# Fitting a minibinder to a DUF2262 protein

The surface in question is the C-terminal strand of a DUF2262 domain-containing protein from Bacillota, along with nearby strands and loops. It offers backbone for pairing, hydrophobic side chains and acidic groups to a 73-residue minibinder.

Target sequence: MKKEELLTLWKGKNWENSIGGIYFVSHKFESELHFNFTGYTEEDISSIPYCFMEKLANEINVLDQKAHQIVKDKCSHASTETLDLTDVPLDHNNCNAAVASGYQVGNAPDNQFSFYAKDDNVSKLKLTNVIFDISGCYNVFSLGYYVGEFPAGELYFLVKFDDDFQPDSELIYEIY

Starting binder: MIIVSKPFNFGDGVRLRIRGDINDPRVILVIEALADLAEAARRMSEDDRRTFAERVVELLSDEFEVDLQFLDR

Modelled complex:
Amino acid sequence: MKKEELLTLWKGKNWENSIGGIYFVSHKFESELHFNFTGYTEEDISSIPYCFMEKLANEINVLDQKAHQIVKDKCSHASTETLDLTDVPLDHNNCNAAVASGYQVGNAPDNQFSFYAKDDNVSKLKLTNVIFDISGCYNVFSLGYYVGEFPAGELYFLVKFDDDFQPDSELIYEIY
Amino acid sequence: MIIVSKPFNFGDGVRLRIRGDINDPRVILVIEALADLAEAARRMSEDDRRTFAERVVELLSDEFEVDLQFLDR
């Protein structure tokens, strides 16, 4: 797939081609969607079929819903306690792997994230990233959800997908 | 137990990834130190960077889950 086809498909801007890979911001939707092709060169991008990326663009809302279900399933098996992590995030005993109330809910993206007991916090997570990693560590690609700041970076929930657009059941906690 | 993962770009397709329990205070300290080491590595020559990254993994591997990857190289 050529660079211009990819940018046209996603209304992409701010293309960066660096040692770490390729990055651009999609304006296809009201909110920005950040594309990360970690470790990719333009030659690696050229090997991606247009029909694959076109299908991804057409199905992205369905994939987002599938990813939200993975997050919901994790929350339903976790404690319903609210946890304030502003002090030290090292007390794991009351921390569940549930969604932090994150970027959308807090109106405070600069604050430490906190866990909430309610499933409606999960529904408020907004897709922020689509990530391709040349190593295959996220299978074919992942959808990323910015959760909040963390001492060493930013915490994201990632849901990996295979080439049939099926999600893996494992929720990944990534610090960027 | 919450296992977090953090990749570090050492430059020129050299990447180090650490995984660990978010409640282990040593994991957070190592993540912060690795951020500084990755920044230093990005200023090195290609040969020095690779040697440096391999040494960092060697020093950490006994106590932490770390992987070194060479992307496109």

All structures and binding outcomes here are computed, and none is measured. Each mutant is made from the best design so far, called the template, and compared with it. Edits always refer to the binder.

## The first helix, the tail and the pairing strand

What does Leu29→Gln do in the binder's first helix?

Result: The mutant ranks higher. Neither residue makes lasting contact with the target, so the interface offers no direct explanation. A polar side chain may simply suit this spot on the binder. Gln29 joins the template.

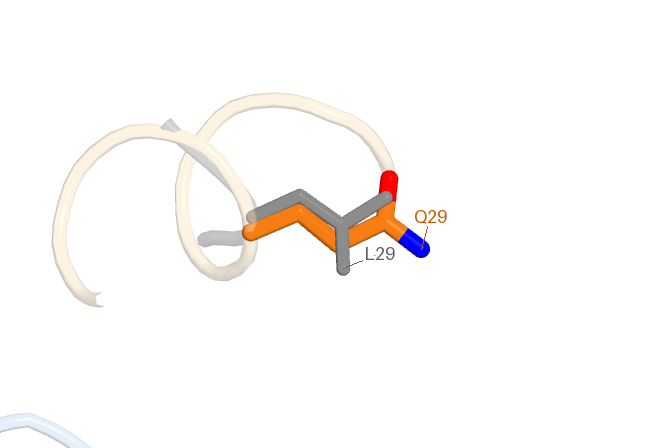
Leu29→Gln is overlaid with the old side chain in gray and the new in orange, while target residues, blue in these close-ups, are too distant to appear. Here and below, any dashes link polar atoms that lie close in one sampled model; some don't hold up in repeat predictions, and the text doesn't count them.

How does Asp72→Pro fare in the C-terminal tail?

Result: The ranking is essentially unchanged. Aspartate and proline both just graze the target's Gly39. Elsewhere, binder Met1 loses a backbone hydrogen bond with target Glu81, at no evident cost. The template stays.

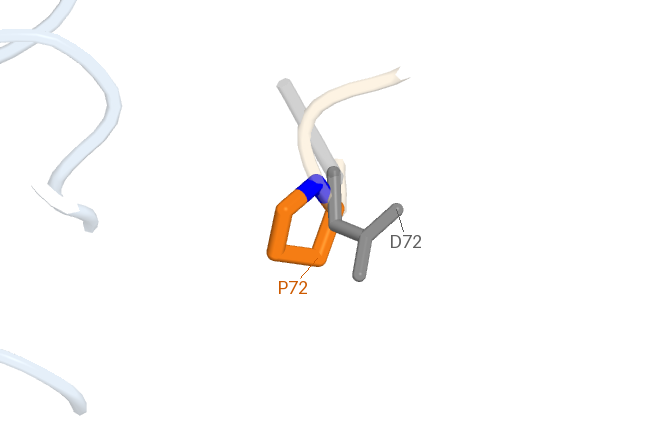
Asp72→Pro is shown, with no target residue near enough to draw.

What happens with Val4→Met/Ser5→Leu in the first strand?

Result: The calculation strongly disfavors the pair, and finds no reliable placement for the binder. In the template, Val4 rests against target Tyr173 and Ile175. Ser5 pairs its backbone with those same residues and hydrogen-bonds to Glu174. Leucine has no hydroxyl to offer, and methionine may crowd the paired strands, but either edit could be responsible. Both are dropped.

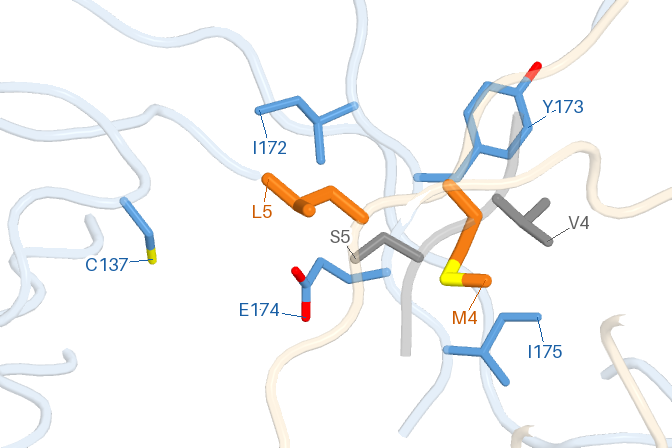
Val4→Met/Ser5→Leu is shown with target Cys137 and Ile172 through Ile175.

## The patch around Phe150 and Ala152

What follows from Ile22→Met/Ile31→Met/Arg49→Ala?

Result: This mutant is predicted to bind far better. In a binder loop, Met22 keeps isoleucine's contacts with target Phe113 and Phe150. In the first helix, Met31 retains Ala152 and also reaches Ile175. Position 49, in the second helix, has no consistent target contact before or after, and the Met1 bond to Glu81 disappears.

Flexible, unbranched methionines may settle more easily against this hydrophobic surface, though no edit can be credited individually. All three enter the template.

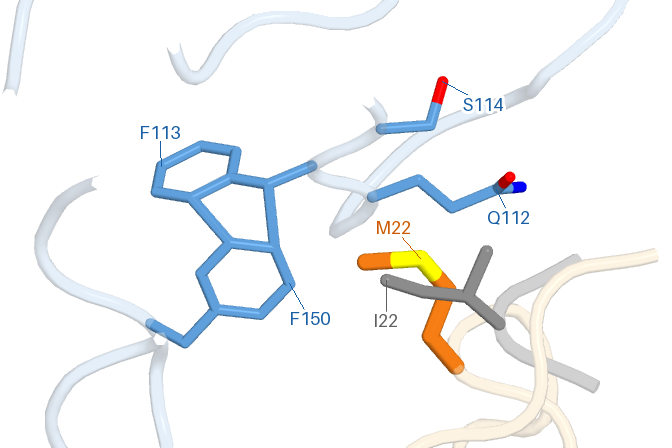
Ile22→Met is shown with target Gln112, Phe113, Ser114 and Phe150.

And what about Met31→Phe?

Result: It ranks much lower, with no dependable model of the complex. Met31 lies against target Ala152 and Ile175, and a rigid ring presumably fits poorly where isoleucine and methionine are both accommodated. Met31 stays.

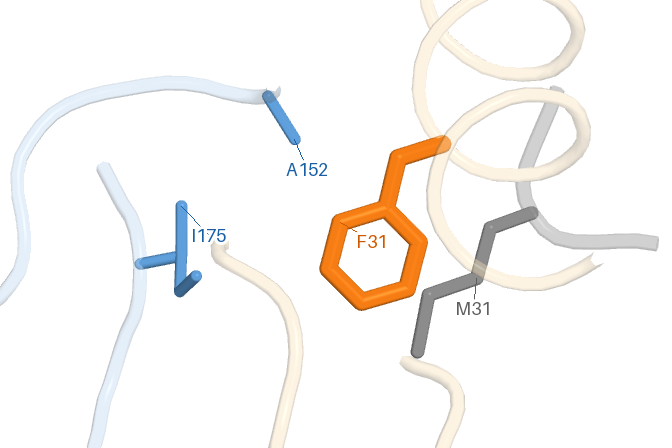
Met31→Phe is shown beside target Ala152 and Ile175.

## The strands facing Asp133 and the target's C-terminus

How does Ser5→Asn/Lys6→Arg/Arg15→Tyr perform?

Result: Predicted binding is much worse, and the binder docks differently. Asn5 keeps hydrogen bonds to target Glu174 and Ile175 and touches Tyr176, but loses the pairing with Tyr173. Arg6 still bonds to the backbone of Ala152, while trading lysine's Ile175 contact for Pro89 and Asp91.

In the second strand, Arg15 forms a salt bridge with target Asp133 and a hydrogen bond with Ser135. Neutral Tyr15 makes neither, a plausible contributor to the drop. The template stands.

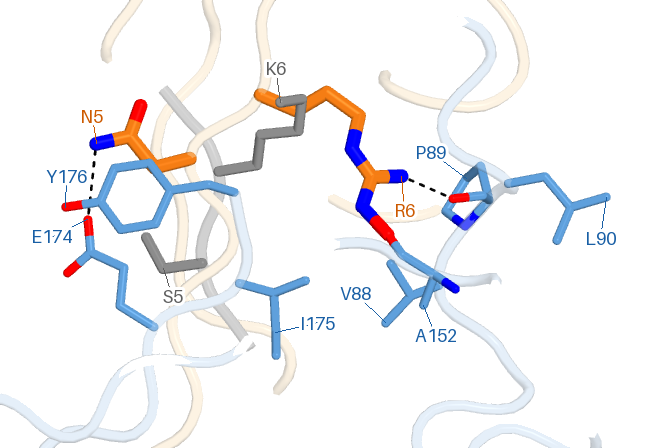
Ser5→Asn/Lys6→Arg is shown with target Pro89, Ala152, Glu174, Ile175 and Tyr176.

What is the effect of Pro7→Leu/Asp24→Ser?

Result: The calculation favors this mutant. Pro7 sits against target Glu174 and Tyr176, whereas Leu7 only brushes Asp133 and Glu174. Loop position 24 stays clear of the target either way.

The binder shifts, bringing its Glu32 onto target Ala152, Arg42 onto Ile19 and Leu71 onto Gly39, while Met31 lets go of Ile175. Removing proline may relax the first strand and permit this seating, although the two edits are not separated. Both are carried forward.

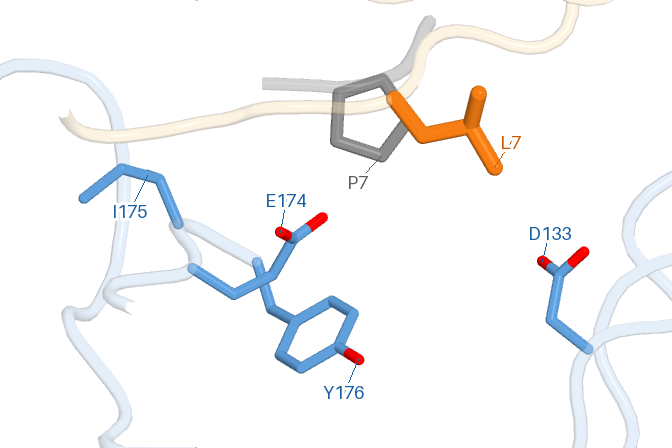
Pro7→Leu is shown with target Asp133, Glu174, Ile175 and Tyr176.

Where does Met1→Val/Ile2→Leu/Arg15→Pro lead?

Result: The mutant ranks far lower and adopts another binding arrangement. Unlike the uninvolved Met1, Val1 pairs with the backbone of target Leu171 and Tyr173 and touches Glu170 and Ile172. Leu2 keeps Tyr173 and adds Leu85. Pro15, however, meets Ile19 instead of bridging to Asp133, and proline generally suits strands poorly. The new N-terminal contacts apparently cannot compensate, and none of the edits is kept.

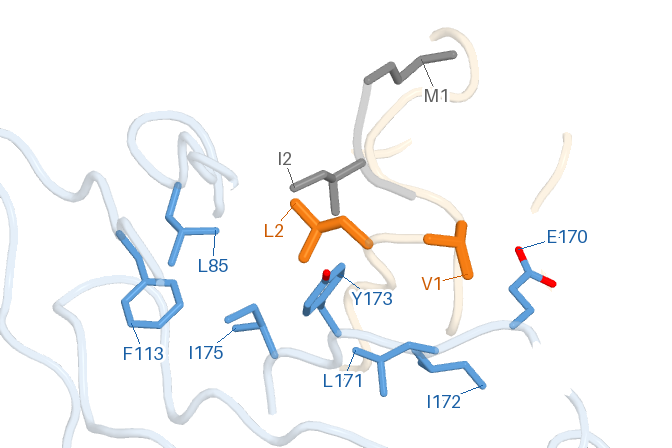
Met1→Val/Ile2→Leu is shown with target Leu85, Glu170, Leu171, Ile172 and Tyr173.

What comes of Ile2→Val/Ile3→Arg/Arg15→Lys?

Result: It is heavily disfavored, and the binder's position becomes uncertain. In the template, Ile2 leans on target Tyr173, Ile3 skims that residue and Arg15 engages Asp133. The edits shorten a hydrophobic side chain, add a charge and alter the salt-bridge partner all at once, so the cause is unresolved. The template is retained.

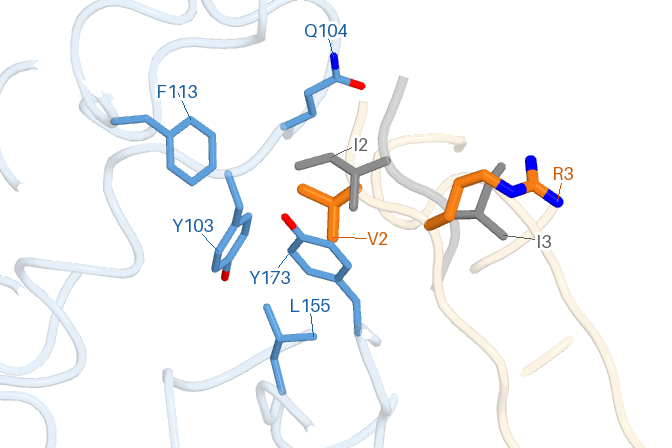
Ile2→Val/Ile3→Arg is laid onto the template's pose near target Tyr103, Gln104, Phe113, Leu155 and Tyr173.

How does the complex respond to Val4→Phe/Arg42→Gln?

Result: The ranking falls sharply, and no trustworthy pose emerges. Val4 normally nestles against target Ile175, and Arg42, in the first helix, against Ile19. A ring may be too bulky between the partners, while shorter glutamine may not reach Ile19. Neither edit is adopted.

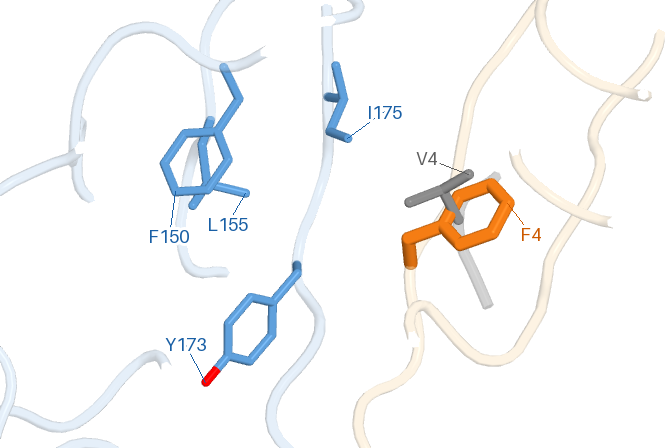
Val4→Phe is shown among target Phe150, Leu155, Tyr173 and Ile175.

## Position 15 and the chain ends

What does Arg15→Phe do by itself?

Result: The mutant is predicted to bind far worse. The salt bridge to target Asp133 vanishes, Phe15 finds no stable partner and the binder sits differently. This single edit suggests that Arg15 helps fix the binder's orientation, so it stays.

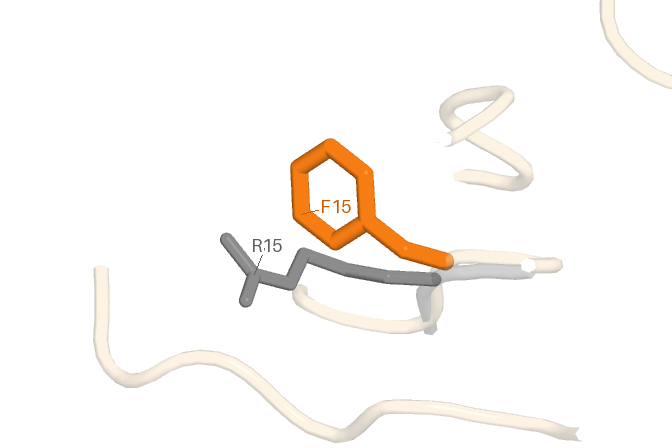
Arg15→Phe is shown in an overlay, with no target residue within drawing range.

What about Met1→Glu/Ile3→Val at the N-terminus?

Result: The calculation has no real preference. Glu1 comes into light contact with target Thr82, where Met1 has no regular partner, and Val3 skims Tyr173 just as Ile3 does. These side chains seem peripheral, and the template is unchanged.

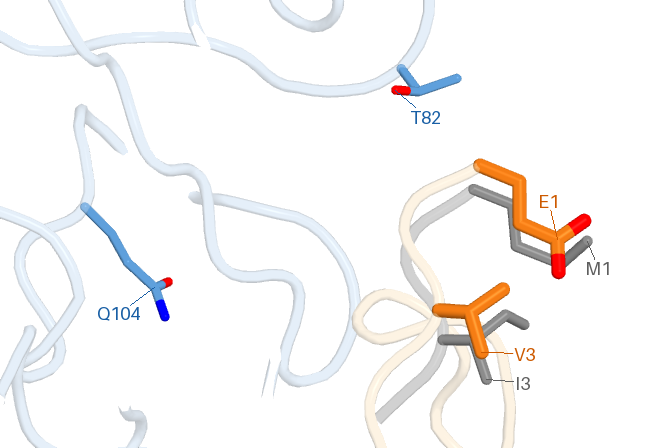
Met1→Glu/Ile3→Val is shown near target Thr82 and Gln104.

How does Arg15→Lys fare alone?

Result: It ranks far below the template. Despite its positive charge, Lys15 fails to hold target Asp133, and the binding arrangement changes. Arginine's longer reach and flat guanidinium group, which can donate paired hydrogen bonds to a carboxylate, probably matter. Arg15 remains.

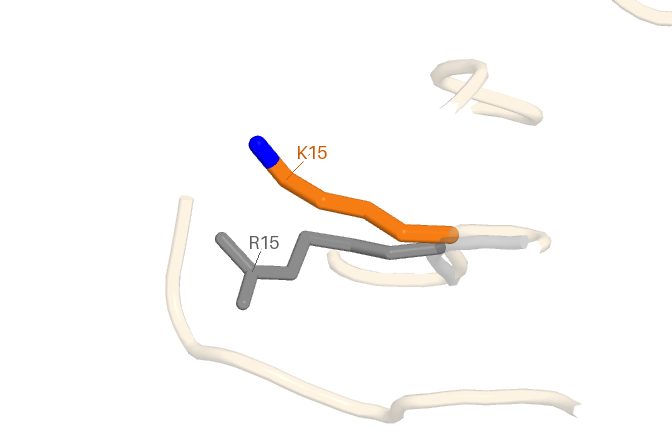
Arg15→Lys is shown in an overlay, with no target residue close enough to include.

What happens with Ile2→Phe/Arg73→Asn, at opposite ends of the binder?

Result: Predicted binding drops steeply. Phe2 preserves the contact with target Tyr173. Arg73 hydrogen-bonds to the backbone of Gly39 and rests on Thr41, but the shorter Asn73 manages only a glancing touch of Thr41. Binder Arg42 also leaves Ile19, and Leu71 leaves Gly39. That pattern suggests a loosened tail, though Phe2 may share the blame. Both edits are discarded.

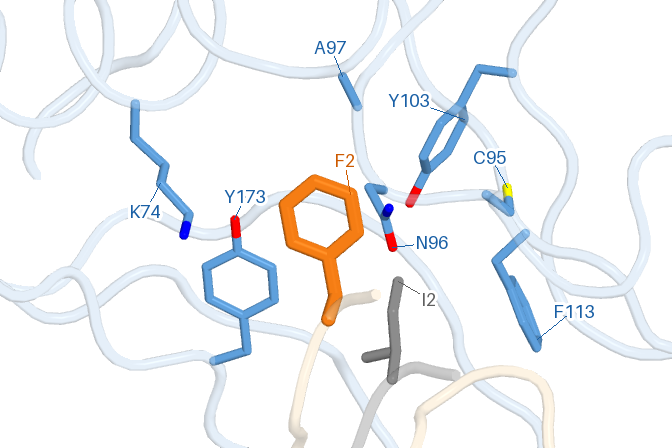
Ile2→Phe is shown with surrounding target residues, including Tyr103, Phe113 and Tyr173.

What is the outcome of Val4→Tyr/Asp12→Trp/Met22→Gln?

Result: The combination is strongly disfavored and yields no credible docking. In the template, Val4 contacts target Ile175, Asp12 grazes Ile19 from a loop, and Met22 lies against Phe150. The mutant introduces two large rings and puts a polar amide at a hydrophobic contact, any of which could hurt. The template is kept.

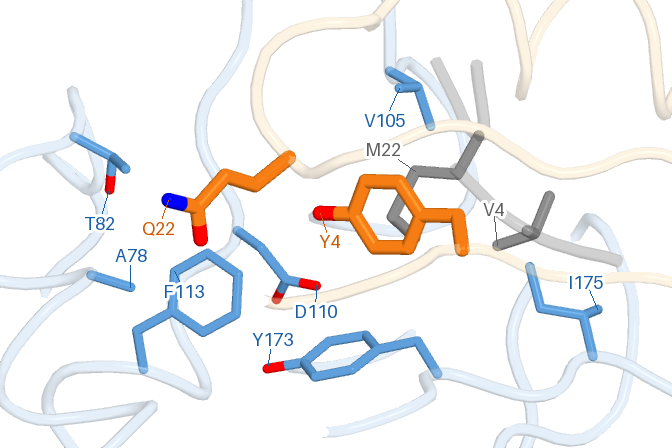
Val4→Tyr/Met22→Gln is shown with nearby target residues, including Phe113, Tyr173 and Ile175.

## The whole interface

The best design carries Pro7→Leu/Ile22→Met/Asp24→Ser/Leu29→Gln/Ile31→Met/Arg49→Ala. It ranks far higher than the start, with a confidently predicted interface.

Final binder: MIIVSKLFNFGDGVRLRIRGDMNSPRVIQVMEALADLAEAARRMSEDDARTFAERVVELLSDEFEVDLQFLDR

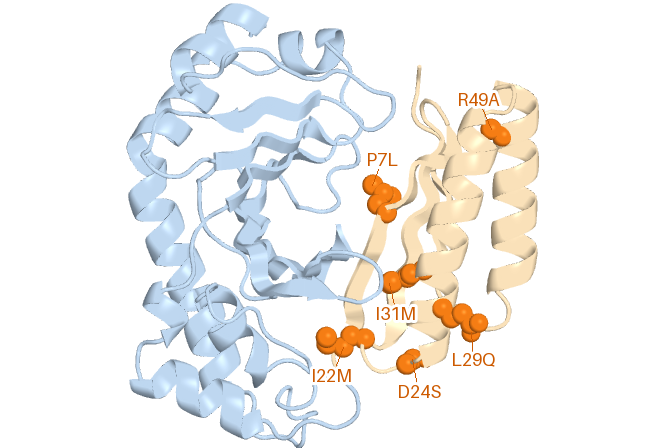
The final complex shows the target in pale blue, the binder in pale orange and the changed side chains as orange spheres.

The predictions favor a binder strand paired with target Tyr173 through Ile175. Ile2 and Val4 supply aliphatic contacts, Ser5 provides backbone pairing and a hydrogen bond to Glu174, and Lys6 reaches Ala152 and Ile175. Every mutant with a larger residue at position 4 ranks far lower, though each carries other edits too.

The clearest preference is for arginine at binder position 15, opposite target Asp133. Binder Arg17 adds a salt bridge to Glu174 and a hydrogen bond to Tyr138, but is never varied.

Around target Phe150, Pro151 and Ala152, the favored design uses nonaromatic hydrophobic side chains: Met22, Ile28 and Met31. Its long Arg42 reaches target Ile19, while Leu71 and Arg73 hold the tail near Gly39, Thr41 and Ile134.

The calculations argue most directly against phenylalanine at position 31 and against replacing Arg15, even with lysine. More tentatively, they favor avoiding bulk at position 4, a shorter side chain at 73 and a return to proline at 7.